Side-chain replacements in an antibody Fv directed at a nuclear transport factor 2 family protein

The target was a nuclear transport factor 2 family protein, or possibly one domain of it, from an uncultured Tateyamaria species. Its site comprised mainly a loop rich in proline and histidine and the helix that follows, which bears both hydrophobic and charged side chains.

Target sequence: MWRGLPFKLAHCMTLELQPIFDAWGEPDAATRAALVTPALSENFYYADPHAPHPYQGVSAFLDFLTVFAERVPDAAAKIVATSRHNTHARVTLDLTRDGAPMARVQYFIDHDINGKLTRMVGFMGTEDTA

Starting antibody Fv: VH: EVQLVQSGAEVKKPGASVKVSCKASGYTSKNINMHWVRQAPGQGLEWIGYISPDDGYTTYARKFQGRVTMTADTSTSTVYMELSSLRSEDTAVYYCARSLDIITIALAYWGQGTLVTVSS VL: DVQVTQSPSSLSASVGDRVTITCRSSQSLSQYPIFKNLSWYLHKPGKAPQLLIYEASNRASGVPDRFSGSGSGTDFTLTISSLQPEDFATYYCQQSLQFTLTFGQGTKVEIK

The two are predicted to dock like this:
């Protein structure tokens, strides 16, 4: 894919993150799967304060998103800040419903050398003031 | 509709173990936790712990850590709770109960209860 | 561990009365602004408990609208607006913060 072309993997990684978070508000299950599955590794690990325990695998993550979409219709997740180094990212997200603020969440993300996400761990709030 | 059917009543002596089963029928979703709750005579409800049947993840209340083991057999949609080193104060009705969904851990579906009597 | 305490421990009431039961948590149950970690149950002798309210204020499927829940933070209330004969039972609140559950000690609602 990149033979003979300038290296643009960093830009692709940035674009790939927002589509994953677009799934949070997507009511259609097939569309949610299409948004997240290409970006996730087979053994993707997910932990979130809204989930009762960590999940392993894309299927478990999709099950969580299905329930979230049912509980919070018209939710939207917008990346407002990203910090990256090596194969790690810290993403700050604003969660809204009908455009109104609901929460700010931080996700710590790991990815493999191919850019597929291997781990995503969420926390409420920000650590700007710490 | 989800139904939870538990194994029958048991009488045990102090120091023994008991294993109670809970079979789910109807709609069965992955990654929805199955909880165990008991009520001793004259007492309130007491949470014991939960298991996620699909991956075997368990969490036990501090009081029961070291005495309780929960397991699942997904091929039969059955979970088990085993309580060891029984004492007379373990006499209770034991309920299995399932969370409402993967996010909400309110206990929406309950088994009929299993009376466990510990007496010498 | 998070503890929850109900008040009163028991009460006597007549059919048609408004009944209020409170539940106080040792820690805030509103840590996550989307979901509240408090539920209410009804329990009658010889029967399994029944979920009434989840996330502090949402009625479970099939629960009559005379049951309502409210509150946030550490203080929560279950209200029965007009008590019916089938409502004489013991009521429990339950917290689910940090993936562990604790029930209140129960409130017995008895016929006057």

Every structure and effect reported here came from computational prediction, and none was measured. Binder residues are marked HC (heavy chain) or LC (light chain), unmarked residues belong to the target, and numbering is sequential along each chain. Each trial was built on and compared with the incumbent, the best design up to that point.

The first trial made HC p.Asp55Ser in CDR-H2, where the aspartate only grazed the target's His53. The predicted outcome for engagement of the target was essentially no change, and the starting design stayed. Serine was just as peripheral, suggesting that the carboxylate contributed little here.

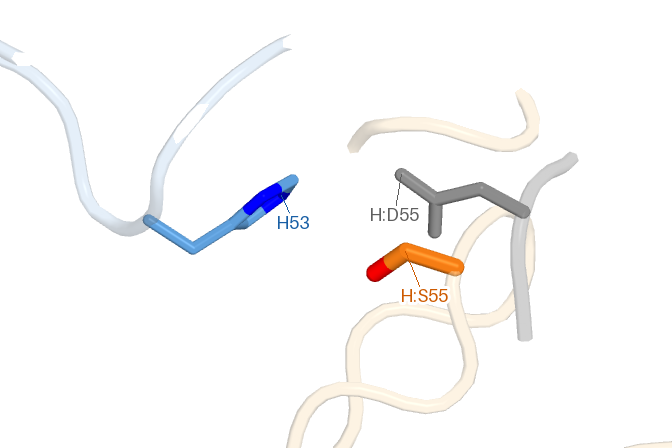
HC p.Asp55Ser beside His53, with the old side chain gray, the new one orange and the target blue. Throughout, dashed lines are the polar contacts of just the one model drawn; the text follows the consensus of the predictions, so the two can differ.

Trial 2 introduced HC p.Ile102Leu in CDR-H3, where isoleucine lay against Tyr55, Asp63, Phe64 and Val67. The variant's modelled grip was no tighter or looser than before, and it was not kept. Leucine retained only Asp63 and Val67, so the position appeared to tolerate a differently branched aliphatic side chain.

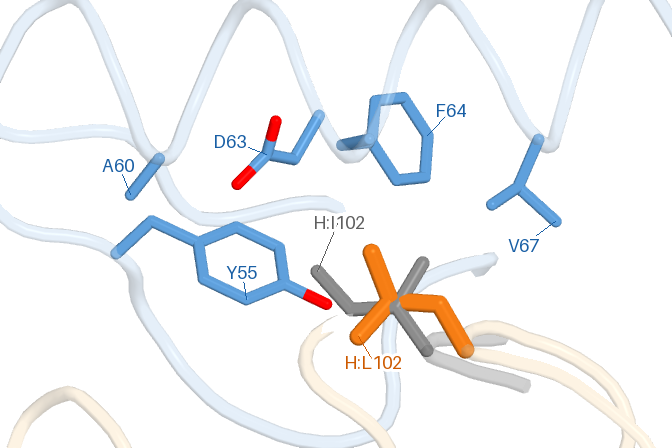
HC p.Ile102Leu with the target's Tyr55, Asp63, Phe64 and Val67.

In trial 3, LC p.Phe99Gly removed a CDR-L3 ring that rested on Ala51 and Pro52. Predicted binding was judged better, and the variant became the incumbent. Glycine hardly reached Pro52, but HC Tyr50 gained a hydrogen bond to His53, and LC Ile34 took over from LC Tyr32 against Met124. Less bulk, or a more flexible backbone, may have let the neighbouring loops settle more favourably.

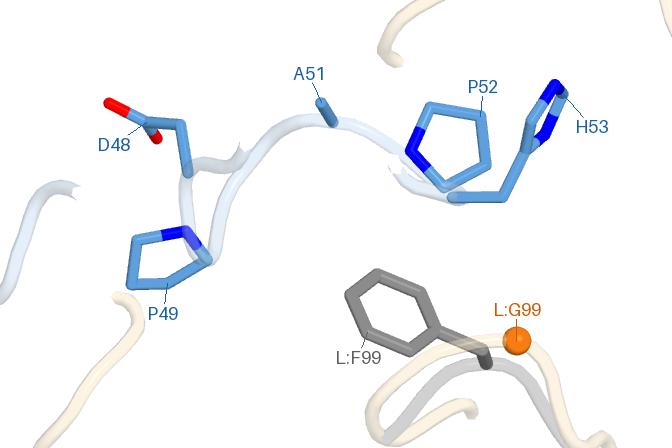
LC p.Phe99Gly near the target's Ala51, Pro52 and His53.

Trial 4 combined HC p.Thr104Phe, at a CDR-H3 threonine hydrogen-bonded to Arg71, with LC p.Gly99Tyr, at the edge of Pro52. The pair was classified as strongly affinity-reducing in the prediction and was dropped. The complex could not be modelled with confidence, leaving the new contacts unknown. Loss of the hydrogen bond and crowding by either ring were plausible causes that could not be separated.

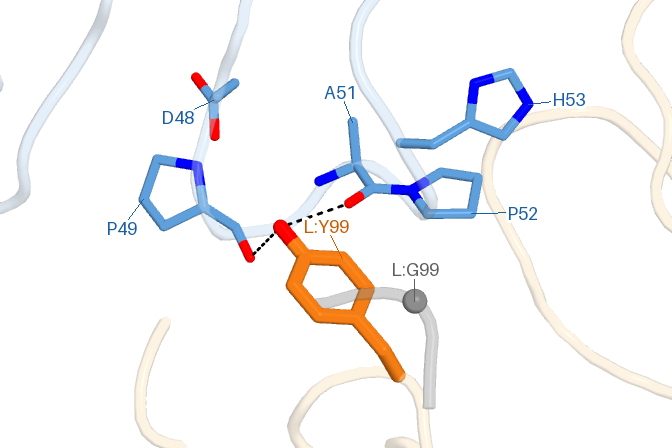
LC p.Gly99Tyr with the target's Pro49, Ala51 and Pro52.

Trial 5 made LC p.Phe35His in CDR-L1, where phenylalanine sat among His50, Phe68, Arg71 and Val72. The replacement appeared to compromise computed binding and was set aside. Histidine found no stable contact, and hydrogen bonds from HC Tyr50 and HC Asp55 to His53 disappeared, although the backbone of HC Ile102 gained one to Tyr55. The smaller, more polar ring probably filled this largely hydrophobic patch poorly.

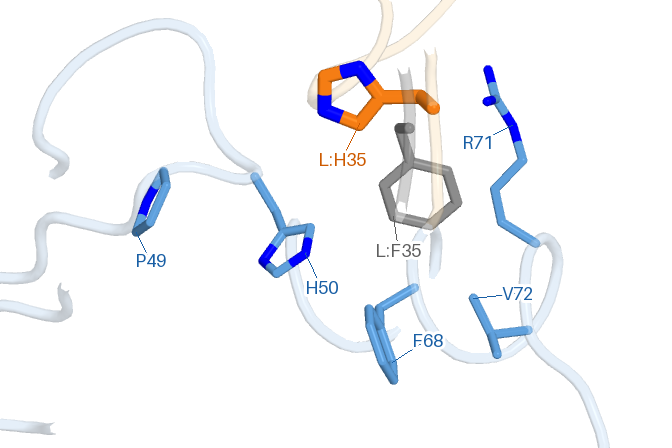
LC p.Phe35His with the target's His50, Phe68, Arg71 and Val72.

Trial 6 paired HC p.Asp55Tyr, at an aspartate that in the incumbent hydrogen-bonded to His53, with LC p.Phe35Tyr, at the ring just described. The predicted outcome for engagement was a loss, and neither was kept. HC Tyr55 met the target's His53, Tyr55 and Ala60 and hydrogen-bonded to Asp63, while LC Tyr35 held His50 and Arg71 but lost Phe68 and Val72. CDR-H3 also gave up packing against Phe64 and Phe68. Poorer contact with the helix may have outweighed the gains, though either replacement could have been responsible.

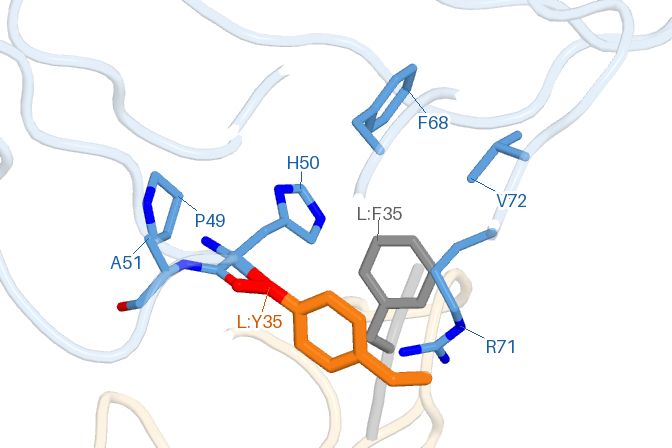
LC p.Phe35Tyr with the target's His50, Phe68, Arg71 and Val72.

In trial 7, HC p.Tyr57Arg replaced a CDR-H2 ring lying on His53 and Pro54. The expected grip was about as tight as before, so the incumbent stood. Arginine merely brushed Pro54, and hydrogen bonds to His53 from HC Tyr50 and HC Asp55 gave way to one from HC Asn33. HC Asn31 also reached Ser59 and Ala60, so gains and losses may have cancelled.

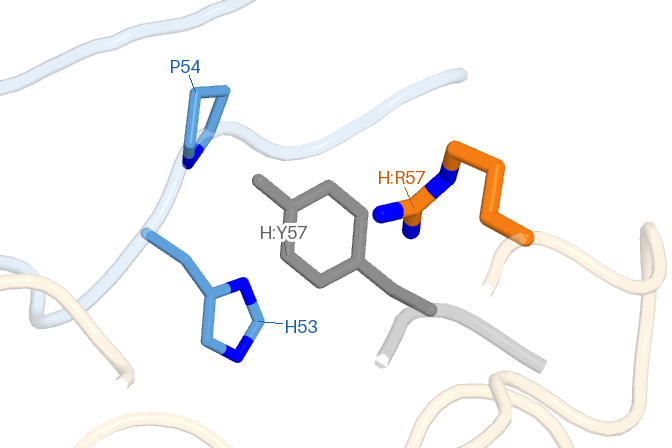
HC p.Tyr57Arg beside the target's His53 and Pro54.

Trial 8 introduced HC p.Ile102Pro and HC p.Ile103Leu. Both isoleucines touched Phe64 and Val67, and the second also touched Phe68. Against the incumbent, predicted binding was judged worse, and the pair was discarded. Proline kept only Val67, whereas leucine preserved its predecessor's contacts and added Arg71; LC Phe35 lost Phe68. Proline's backbone restraint or leucine's different shape could have disturbed the fit against the helix.

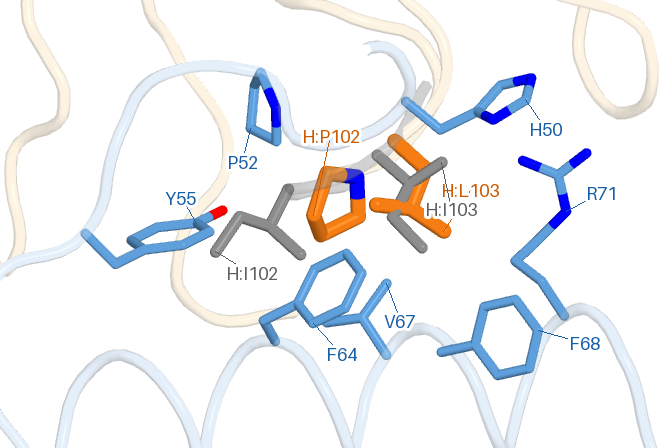
HC p.Ile102Pro and HC p.Ile103Leu with the target's Phe64, Val67, Phe68 and Arg71.

Trial 9 made HC p.Ser52Asp in CDR-H2, where serine scarcely reached His53. It was classified as affinity-enhancing in the prediction and carried forward. Aspartate both lay against His53 and hydrogen-bonded to it, while HC Tyr50 lost its bond to that residue and HC Asn31 traded a bond to Asp63 for packing on Tyr55. The longer side chain probably placed a good acceptor within reach of the imidazole.

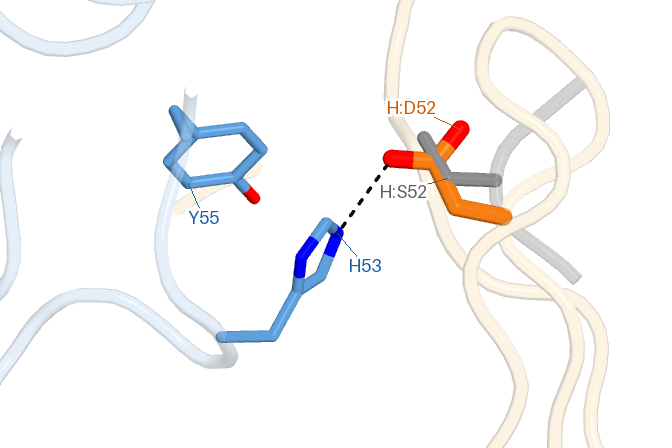
HC p.Ser52Asp with the target's His53 and Tyr55.

Trial 10 joined HC p.Asn33Phe, at a CDR-H1 residue on the fringe of Pro52 and His53, with HC p.Ile103Leu, facing Phe64, Val67 and Phe68. Together they appeared to compromise computed binding severely and were not retained. Phenylalanine settled on Pro52 and His53 and leucine added His50, while HC Asn31 lost Tyr55 and HC Ile102 lost Asp63. These contacts did not explain so large a decline. HC Leu103 had now featured in two unfavourable pairs, but never alone.

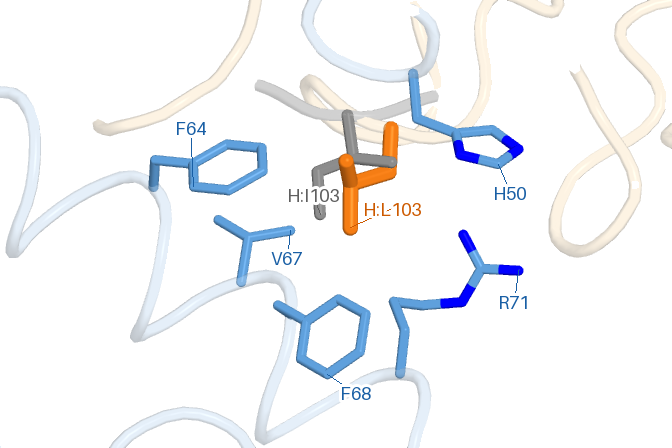
HC p.Ile103Leu among the target's His50, Phe64, Val67 and Phe68.

Trial 11 combined HC p.Asp52His, at the hydrogen-bond partner of His53, with LC p.Gln31Trp, at a CDR-L1 residue marginally touching Pro49, His50 and Met124. The modelled outcome for engagement was a loss, leaving the incumbent in place. Histidine lay against His53 without a hydrogen bond, and tryptophan only skimmed Met124. The missing bond was a likely contributor, consistent with trial 9, although a cost from tryptophan could not be excluded.

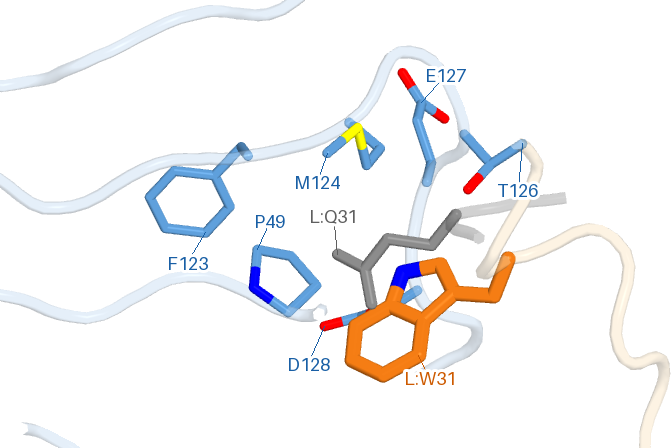
LC p.Gln31Trp near the target's Pro49, Met124 and Glu127.

In trial 12, LC p.Tyr54Asn altered a framework residue in glancing contact with Arg71. The predicted grip was neither appreciably tighter nor looser, and tyrosine stayed. Asparagine made no persistent contact, which suggested that the ring had added little to the interface.

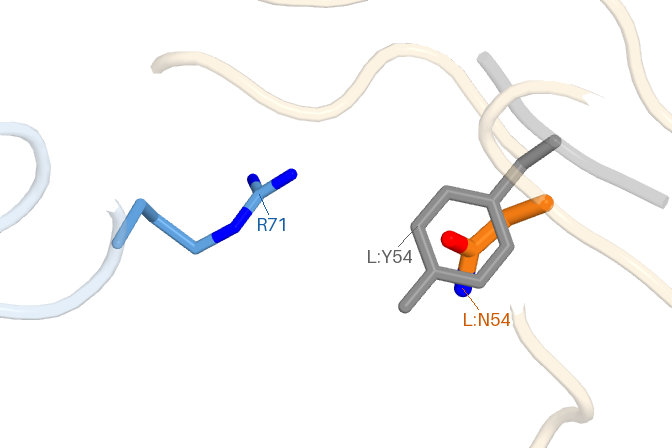
LC p.Tyr54Asn and the target's Arg71.

Trial 13 paired HC p.Asn33Ile, on the fringe of Pro52 and His53, with LC p.Pro33Leu, at a CDR-L1 proline resting on Met124. Computed binding was judged better, and both entered the incumbent. Isoleucine packed against Pro52, and leucine against Pro49 and His50. Among other shifts, HC Lys30 formed a salt bridge with Asp63 and HC Ile102 reached Pro52, while HC Asp101 lost its bridge to Arg71. Aliphatic cover of the proline-rich loop plausibly helped, but neither replacement could be credited alone.

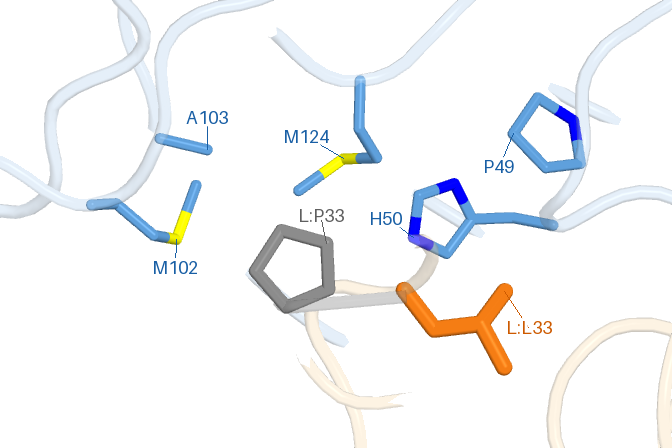
LC p.Pro33Leu with the target's Pro49, His50 and Met124.

Trial 14 made HC p.Ile105Gln in CDR-H3, where isoleucine by then had no consistent target contact. Its predicted classification was affinity-enhancing, and it was adopted. Glutamine touched Pro52 only lightly, so the contacts did not explain the gain. A polar side chain may simply have suited a position no longer packed against the target.

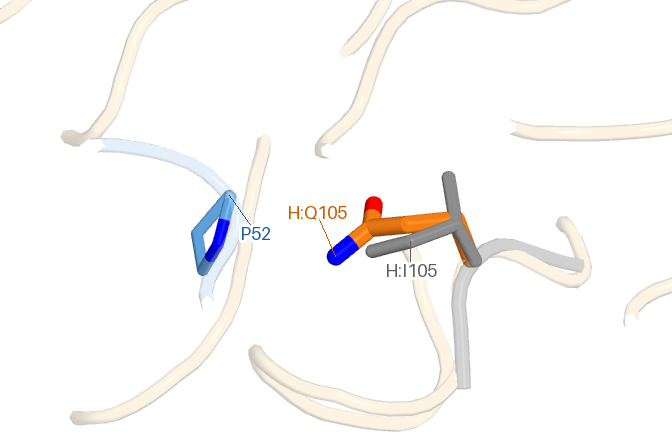
HC p.Ile105Gln near the target's Pro52.

In trial 15, LC p.Glu55Arg changed a CDR-L2 glutamate that formed a salt bridge with Arg71. The replacement appeared to compromise predicted binding and was not kept. The new arginine lay close to Arg71, probably turning attraction into repulsion, and a restored bridge from HC Asp101 to Arg71 evidently did not compensate.

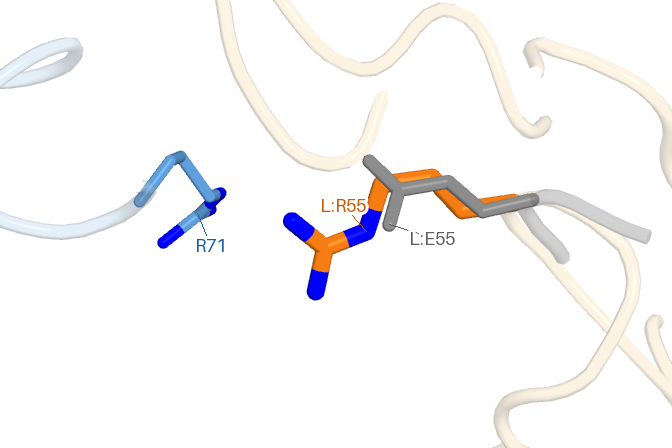
LC p.Glu55Arg beside the target's Arg71.

The best design overall carried HC p.Asn33Ile, HC p.Ser52Asp, HC p.Ile105Gln, LC p.Pro33Leu and LC p.Phe99Gly. Its predicted binding was far better than that of the starting design, and its interface was modelled with confidence.

Its sequence was: VH: EVQLVQSGAEVKKPGASVKVSCKASGYTSKNIIMHWVRQAPGQGLEWIGYIDPDDGYTTYARKFQGRVTMTADTSTSTVYMELSSLRSEDTAVYYCARSLDIITQALAYWGQGTLVTVSS VL: DVQVTQSPSSLSASVGDRVTITCRSSQSLSQYLIFKNLSWYLHKPGKAPQLLIYEASNRASGVPDRFSGSGSGTDFTLTISSLQPEDFATYYCQQSLQGTLTFGQGTKVEIK

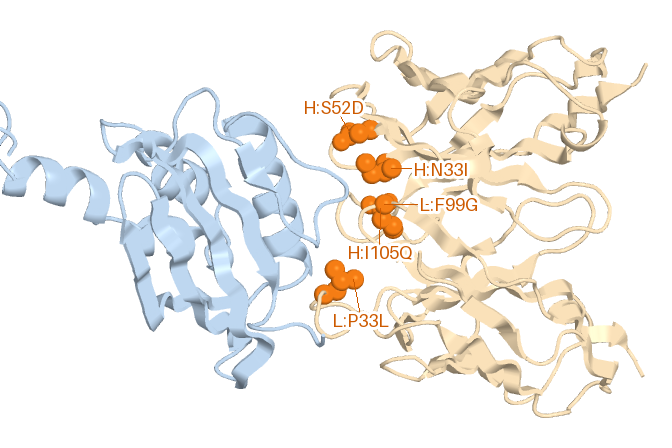
The whole final complex, with the target pale blue, the binder pale orange and side chains that differ from the start as orange spheres.

Taken together, the predictions favoured hydrophobic cover of the target's helix, with HC Ile102 and HC Ile103 over the patch formed by Phe64, Val67 and Phe68, and LC Phe35 against His50, Arg71 and Val72. Leucine was tolerated at HC position 102. Along the loop from Pro49 to Pro52, they favoured aliphatic residues at position 33 of both chains, supported only as a pair, and glycine over phenylalanine at LC position 99. Polar partners completed the preferred interface: HC Asp52 for His53, LC Glu55 and HC Thr104 for Arg71, and HC Lys30, itself never varied, for Asp63. Glutamine was preferred to isoleucine at HC position 105.

The predictions disfavoured a positive charge at LC position 55 and histidine at LC position 35. Paired replacements also cast doubt, less directly, on tyrosine at LC positions 35 and 99, phenylalanine at HC positions 33 and 104, histidine at HC position 52, and proline and leucine at HC positions 102 and 103, respectively. No variant that introduced an aromatic ring was predicted to bind better, even where the ring made new contacts.